Side-chain substitutions in a minibinder against a bacterial MPN domain protein

The target was a bacterial MPN domain-containing protein, possibly a single domain of it: MPVTQQTLALPRPLVNKILAHAQQNADIEVCGLIGNNALEGKEYYSINNISDDPACHFLMDAPEQIKAMKKMREKQQTLYAIVHSHPTADAKPSQLDIKESAYKDAYYIIISLNTKGVLEMRAYIQQEDSMKEIELLLEDS

The starting design was a minibinder of 66 residues: QHKLPQTVVIQIVLWFVEMMKENRGNKKLVRKIYRMAVKGIKEYAPESLKEVALKMAKEEAEETLQ

The predicted pose of the binder on its target:
């Protein structure tokens, strides 16, 4: 079923892991997945970006994505969000991001490493010809 | 042209694997589910995913049929 929440609440430790992944690989788009279990919470799975043009595009490594999603099922997690970073662009979906965001059952989270010294994270729901921004809240714990 | 996104295909294949495991005692049904998974992968998986997905489906079916 397509996701319909208008607000995402993410634990700060989870957000820190995602930001660290992006910062450690600041020259390329990083990507990953968030799995969710109602009892145990959310978990970030970093996935190698194998795109031929990784500065402005991501393509998840298939063996790694399969391994992550198998682990999610073993842990009783559902796929919650698809995450990627923009090394220099704003945390807004590009035309290519919109065109390639075909999985409607997950949220999309984009991180910008804009060099103005501000790390930016935004969340979106995929819509047919666009992505709609939704509110992102950081939670302690 | 009618290929599905990689994430979608992976979700579907893992669902088939789950169905095989849930029906472990019925070998005929497990083999039928496996053949459905293979057909779906060949028809819908992006080329970069196809070999990996087929290998996983085969290994899971073999394990389930033991």
């Amino acid at each position: 079923m397509p996701v319909t929440q208008q607000t995402l609440a993410l634990p700060r430790p989870l957000v820190n892991k995602i930001l660290a992944h992006a910062q450690q690989n600041a020259d390329i788009e990083v990507c990953g997945l968030i799995g969710n279990n109602a009892l145990e919470g959310k978990e970030y799975y970093s996935i190698n970006n194998i795109s031929d043009d990784p500065a402005c595009h991501f393509l998840m490594d298939a063996p790694e994505q399969i391994k992550a999603m198998k682990k999610m099922r073993e842990k009783q997690q559902t796929l919650y969000a698809i995450v990627h970073s923009h090394p220099t662009a704003d945390a807004k979906p590009s035309q290519l991001d919109i065109k390639e965001s075909a999985y409607k059952d997950a949220y999309y989270i984009i991180i910008s490493l804009n060099t103005k010294g501000v790390l930016e994270m935004r969340a979106y729901i995929q819509q047919e010809d666009s992505m709609k921004e939704i509110e992102l809240l950081l939670e302690d714990s | 042209q009618h290929k599905l996104p990689q994430t979608v295909v992976i979700q579907i294949v893992l669902w088939f694997v789950e169905m095989m495991k849930e029906n472990r005692g019925n070998k005929k049904l497990v083999r039928k589910i496996y053949r459905m998974a293979v057909k779906g992968i060949k028809e819908y998986a992006p080329e970069s995913l196809k070999e990996v997905a087929l290998k996983m489906a085969k290994e899971e079916a073999e394990e389930t049929l033991q």

The site centred on a target helix bearing Ala62, Pro63, Gln65, Ile66, Met69, Lys70 and Arg73, flanked by the loop residues Met60, Ala102 and Tyr103. The binder met this surface with its first and third helices. All structures and effects on binding described here were a prediction model's estimates, plausible but never measured. Each step altered the baseline, meaning the best design up to that point.

The first step was Gln6Trp + Leu49Val. In binder helix 1, Gln6 hydrogen bonded to the target's Gln65 and Met60 backbone and rested against Ala62. In helix 3, Leu49 grazed Ala62 and Ile66. The variant was a far poorer predicted binder. It could not be placed reliably on the target. Loss of the glutamine's hydrogen bonds was a plausible cause, although the substitutions were not separated.

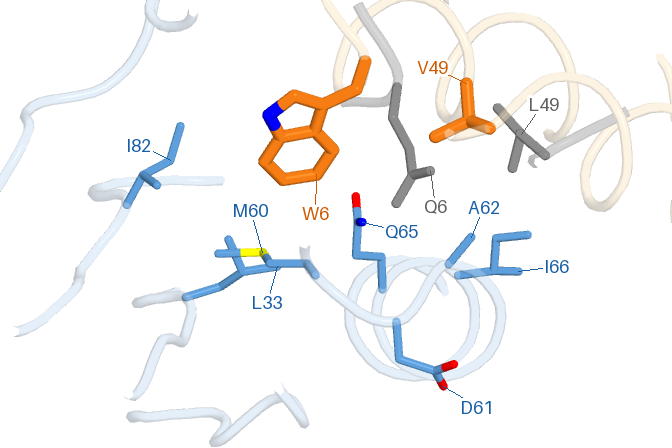
Gln6Trp + Leu49Val near target Met60, Ala62, Gln65 and Ile66, with old side chains in gray, new ones in orange and target residues in blue. Throughout, dashed lines are the polar contacts of just the one model drawn; the text counts only contacts that most of the models share.

Leu14Val shortened a helix 1 side chain that lay against the target's Met69, Lys70 and Arg73. Predicted affinity fell sharply. Valine kept the same neighbours, but binder Gln11 lost a hydrogen bond to Arg73, binder Val52 left Ile66, and binder Lys21 came near the similarly charged Lys70. Leucine's longer reach probably helped to seat the surrounding interface.

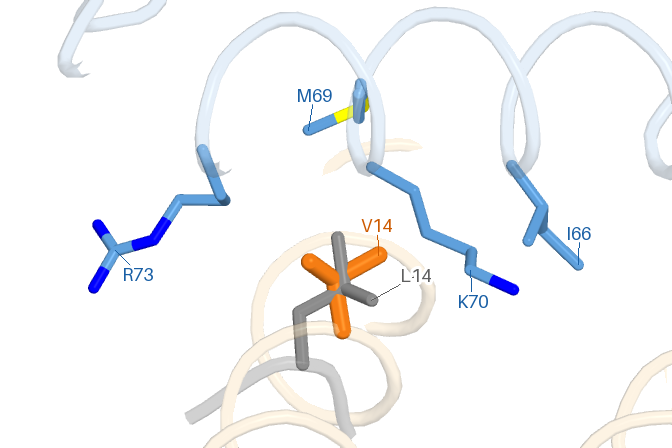
Leu14Val beside target Ile66, Met69, Lys70 and Arg73.

Gln6Arg replaced only the glutamine that bonded to the target's Met60 and Gln65. Predicted binding was much weaker, and no dependable complex emerged. Arginine is longer and its side chain cannot accept hydrogen bonds, so it presumably could not reproduce the fit of the neutral amide.

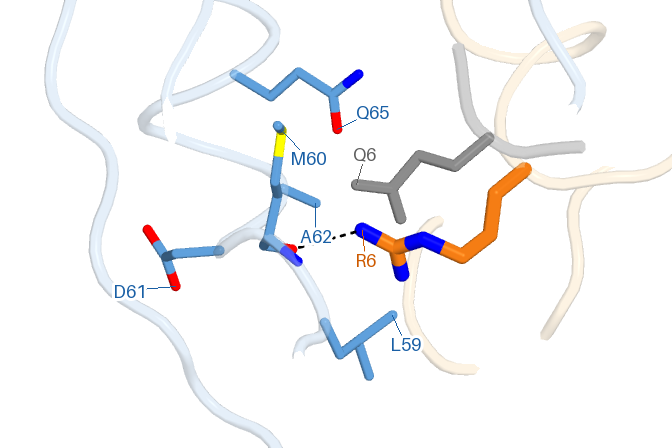
Gln6Arg near target Met60, Asp61, Ala62 and Gln65.

Val52Ala trimmed a helix 3 residue that touched the target's Pro63 and Ile66. The substitution was predicted to improve binding greatly, and it entered the baseline. Alanine sat against Ala62 and Pro63. Its small methyl group may have let the helices settle together more comfortably, and alanine also suits a helix better than the beta-branched valine does.

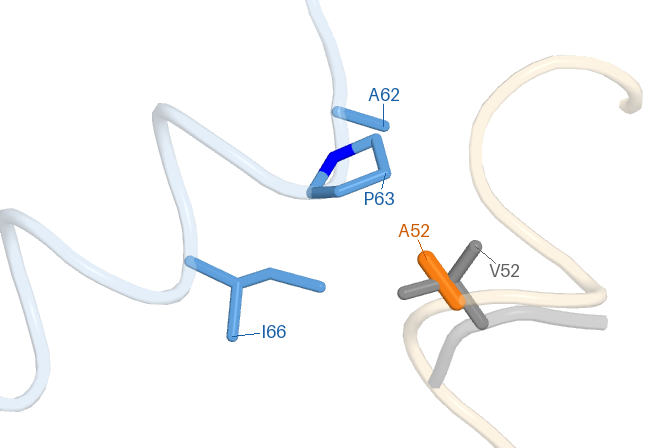
Val52Ala facing target Ala62, Pro63 and Ile66.

Gln11Arg changed a residue that lay against the target's Met69 and Tyr103 and hydrogen bonded to Tyr103 and Arg73, including a backbone bond with the latter. The variant was expected to be a weaker binder. Arginine kept its hold on Tyr103 and formed a salt bridge with target Asp105, but left Met69 and Arg73. The new ion pair apparently did not repay those losses.

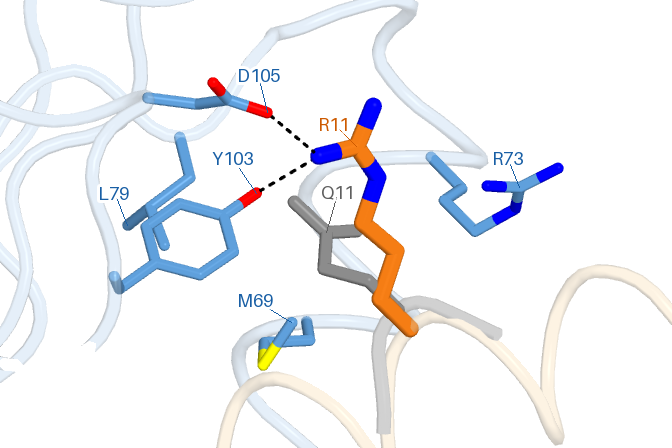
Gln11Arg among target Met69, Arg73, Tyr103 and Asp105.

Leu14Ser put a small polar residue where leucine covered the target's Met69, Lys70 and Arg73. Predicted affinity fell steeply, leaving the binder's placement uncertain. Serine probably could not shield the methionine or the hydrocarbon stems of the basic residues, which offer nonpolar surface despite their charged tips.

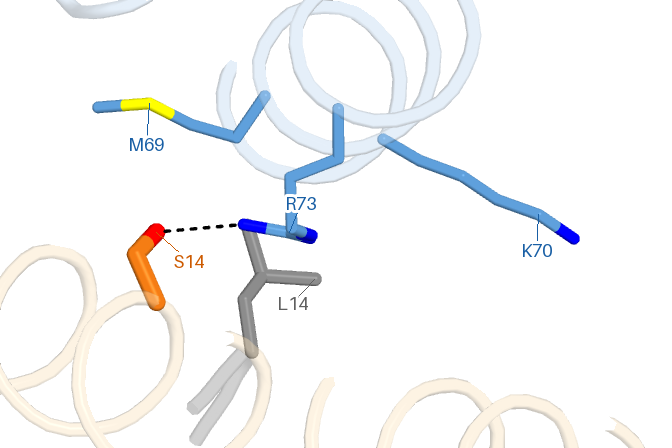
Leu14Ser opposite target Met69, Lys70 and Arg73.

Ile10Ser acted one helical turn away, where isoleucine nestled against the target's Gln65, Ile66 and Met69. This was a much poorer predicted binder, with no trustworthy bound arrangement. Ile10 and Leu14 seemed to form a hydrophobic ridge on helix 1 that a hydroxyl group could not maintain.

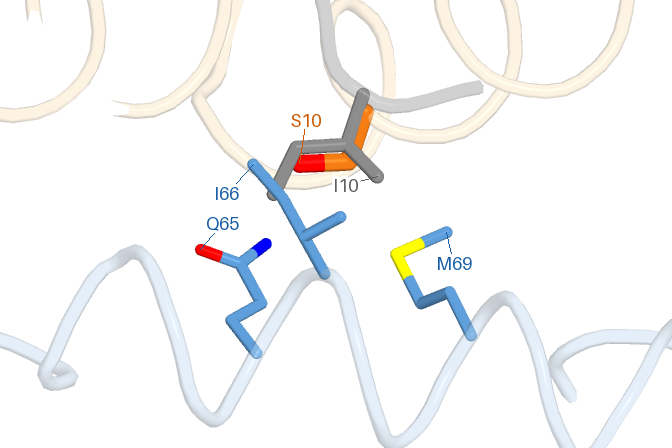
Ile10Ser beside target Gln65, Ile66 and Met69.

Thr7Ser removed a methyl group from a residue that hydrogen bonded to the target's Gln65 and contacted Met69 and Tyr103. Predicted binding was far weaker. Serine only brushed these residues and nearby Leu79 and Ile82, and the hydrogen bond disappeared. Binder Gln6 also left Ala62, while binder Ser48 reached Leu59. The methyl group likely both filled space and oriented the hydroxyl.

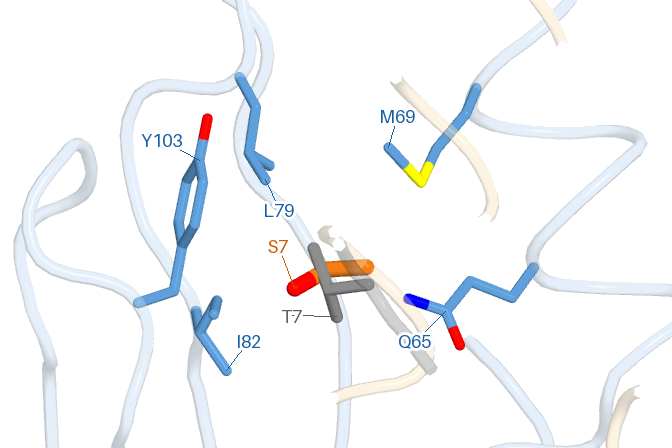
Thr7Ser among target Gln65, Met69, Leu79, Ile82 and Tyr103.

Glu18Leu + Glu60Tyr replaced binder glutamates that formed salt bridges with the target's Arg73 and Lys70, respectively. The pair was predicted to impair binding severely. No reliable structure was available to explain it. Removing acidic partners from this basic patch may have been costly, but neither substitution could be blamed alone.

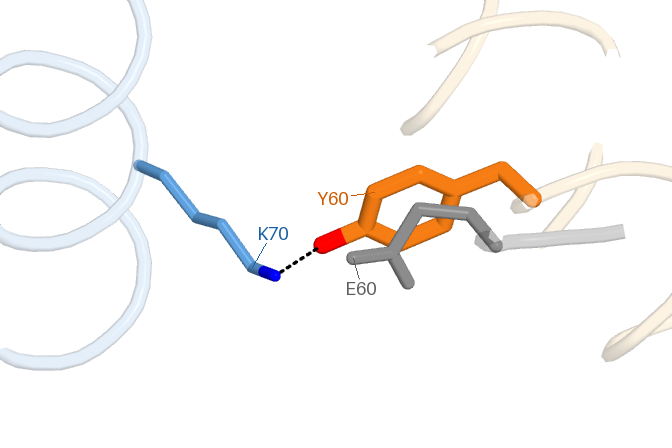
Glu60Tyr next to target Lys70.

Gln6Ala + Thr7Trp changed the neighbouring binder residues that bonded to the target's Gln65 and between them touched Met60, Ala62, Met69 and Tyr103. Predicted affinity fell a long way. Tryptophan lay against Met69, Leu79, Ile82 and Tyr103, whereas alanine scarcely reached Gln65. Binder Ser48 gained Leu59, but Gln11 lost its hold on Tyr103. Added bulk seemed a poor exchange for the hydrogen bond network.

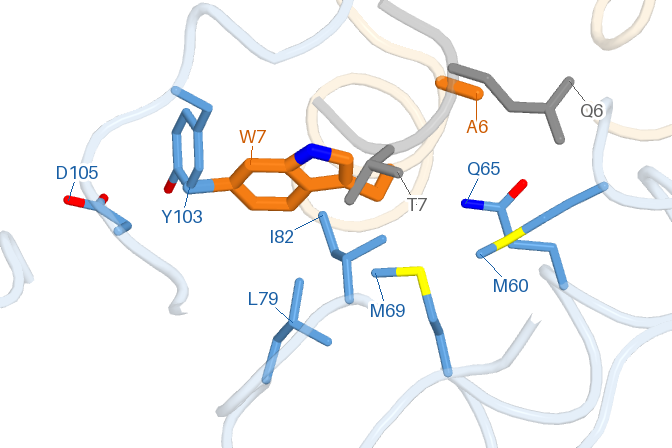
Gln6Ala + Thr7Trp with target Met60, Gln65, Met69, Leu79, Ile82 and Tyr103.

Leu14Val + Glu60Lys shortened the leucine lying on the target's Met69, Lys70 and Arg73 and reversed the charge paired with Lys70. The variant was expected to be a far weaker binder, and its position on the target was unresolved. Valine had already been unfavourable alone, and repulsion between the lysines may have added to the penalty.

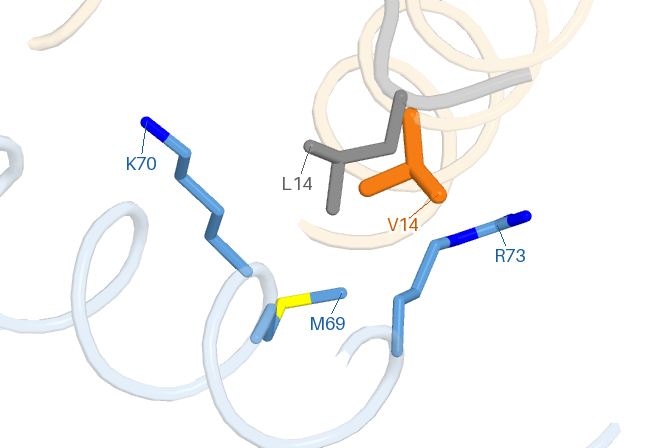
Leu14Val near target Met69, Lys70 and Arg73, with the variant superimposed on the earlier design's pose.

Leu14Asp + Leu49Met altered the same helix 1 leucine along with binder Leu49, which in this baseline rested on target Ile66. Predicted binding was much weaker, with no credible docked structure. Although Lys70 and Arg73 might have seemed to invite an acid, the result fitted the view that position 14 needed nonpolar bulk. The methionine's share was unknown.

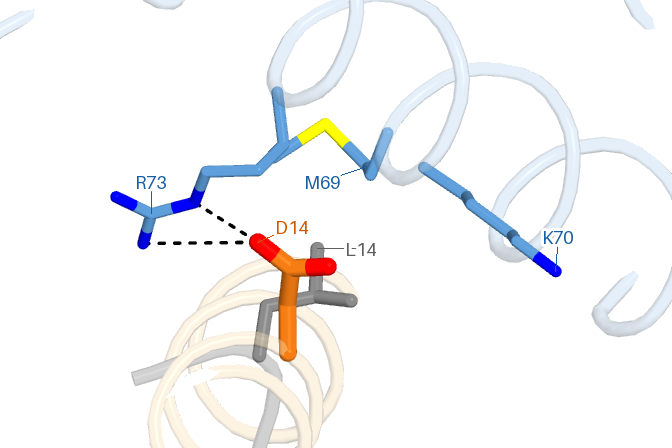
Leu14Asp facing target Met69, Lys70 and Arg73.

Gln6Leu + Ser48Trp replaced the glutamine bonded to the target's Met60 and Gln65 and a helix 3 serine that skimmed Ala62. This was a far poorer predicted binder. The binder shifted, with Leu6 against Ala102 and Tyr103 and Trp48 against Ala62 and Gln65. Its Thr7 lost the bond to Gln65, and its Ile10 traded Gln65 and Ile66 for Tyr103. Losing a polar anchor while adding a large ring nearby probably displaced helix 1.

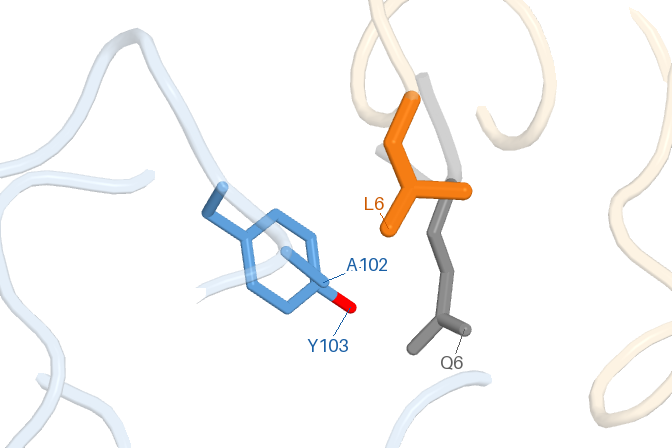
Gln6Leu near target Ala102 and Tyr103, with the old binder superimposed on the new pose.

Trp15Asn + Glu18Ala changed the surroundings of target Arg73, which the tryptophan touched lightly and the glutamate held in a salt bridge. Predicted affinity rose, and both substitutions joined Val52Ala in the baseline. Asn15 hydrogen bonded to Arg73, while Ala18 made no lasting target contact. A compact amide may have suited the arginine better than a poorly engaged ring. The salt bridge was dispensable in this setting, but the gain belonged to the pair.

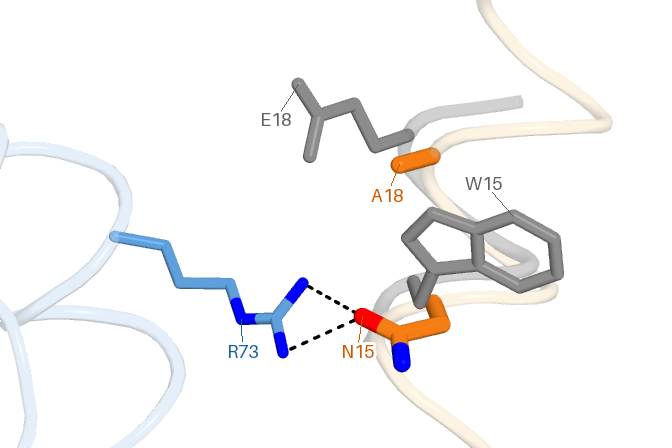
Trp15Asn + Glu18Ala around target Arg73.

Met56Phe replaced a helix 3 methionine that now lay against only Ile66 of the target. The variant was expected to be a stronger binder and became the baseline. Phenylalanine spanned Ile66 and Lys70, and its rigid ring probably covered their nonpolar surface more fully. Binder Ser48 also met Leu59, although that contact had appeared in unfavourable variants too.

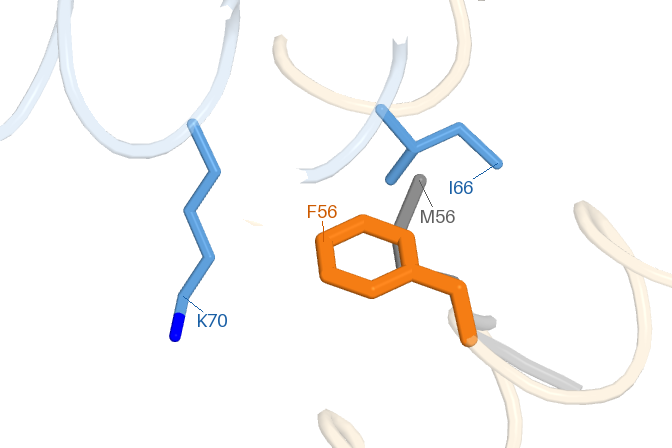
Met56Phe against target Ile66 and Lys70.

Gln11Glu + Phe16Leu put a charge on the residue engaging the target's Met69, Arg73 and Tyr103, and changed a phenylalanine with no persistent target contact. Predicted binding was essentially unchanged, so the baseline was retained. Glutamate preserved the packing and the backbone hydrogen bond and formed a salt bridge with Arg73, but lacked the hydrogen bond to Tyr103. Leu16 stayed out of the interface. With glutamine's shape conserved, gains and losses may have cancelled.

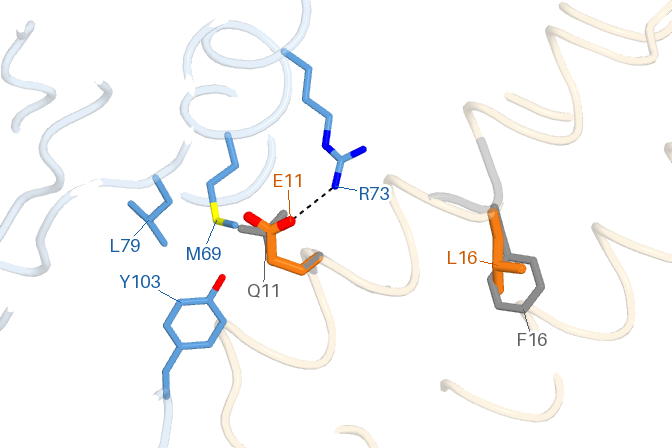
Gln11Glu + Phe16Leu with target Met69, Arg73, Leu79 and Tyr103.

Val8Ile + Asn15Lys enlarged a valine resting on target Tyr103 and replaced the asparagine bonded to Arg73. The pair was predicted to impair binding. Isoleucine still met Tyr103, but lysine hardly touched Arg73. Binder Gln11 lost its hydrogen bonds with that arginine, and Ser48 left target Leu59. A positive charge beside Arg73 was the likelier cause, though it was not tested alone.

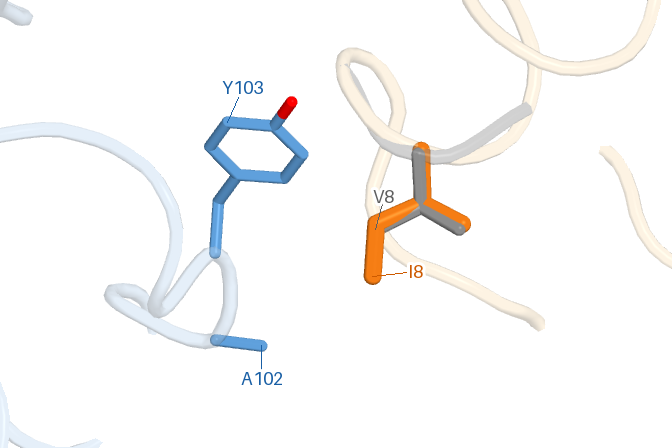
Val8Ile beside target Ala102 and Tyr103.

Ile10Lys + Gln11Trp changed the middle of the binding face, where isoleucine met the target's Gln65, Ile66 and Met69 and glutamine met Met69, Arg73 and Tyr103. Predicted affinity fell greatly. The binder adopted a different orientation, with Lys10 disengaged and Trp11 against target Leu33, Met60, Leu79, Ile82 and Ala102. The original arrangement presumably could not accommodate a buried charge together with a bulky ring.

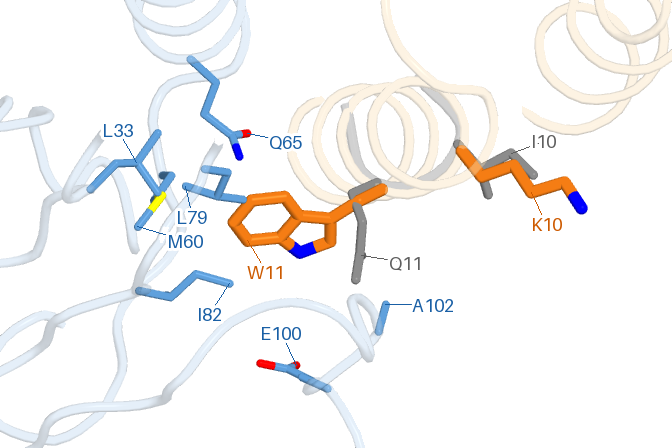
Ile10Lys + Gln11Trp near target Leu33, Met60, Leu79, Ile82 and Ala102, with the old binder superimposed on the new pose.

The best design in the series carried Trp15Asn + Glu18Ala + Val52Ala + Met56Phe. It was a far better predicted binder than the start, and its interface was modelled with confidence. Its sequence was: QHKLPQTVVIQIVLNFVAMMKENRGNKKLVRKIYRMAVKGIKEYAPESLKEAALKFAKEEAEETLQ

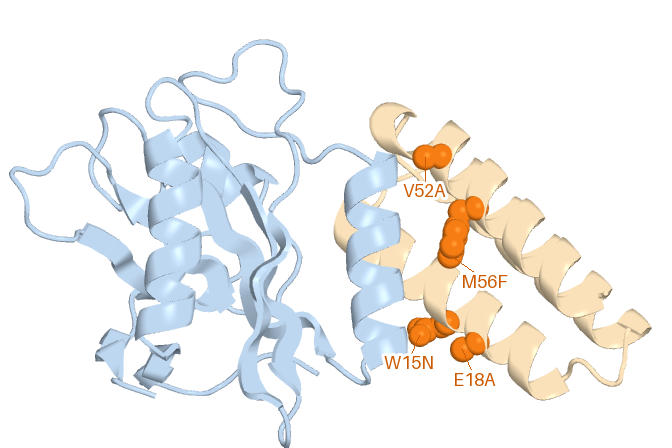
The whole final complex, with the target in pale blue, the binder in pale orange and side chains that differ from the start as orange spheres.

Overall, the predictions favoured a binder whose first helix combined nonpolar packing with closely fitted polar groups. Ile10 and Leu14 supplied aliphatic bulk around target Met69, Gln6 and Thr7 bonded to the Met60 and Gln65 end of the site, and Gln11 linked Arg73 with Tyr103. Glutamate appeared tolerable at position 11, and a small amide at 15 was favoured in company with alanine at 18. On helix 3, the preference was for a small residue at 52, facing target Ala62 and Pro63, and an aromatic one at 56, over Ile66 and Lys70. Glu60 remained paired with Lys70, although its contribution was never isolated.

The predictions disfavoured shortening Thr7 or Leu14, making positions 10 or 14 polar, and replacing Gln6. They also went against variants with positive charge at 11, 15 or 60, near the target's basic residues, and those that introduced tryptophan at 6, 7, 11 or 48, although most of these changes were seen only in pairs.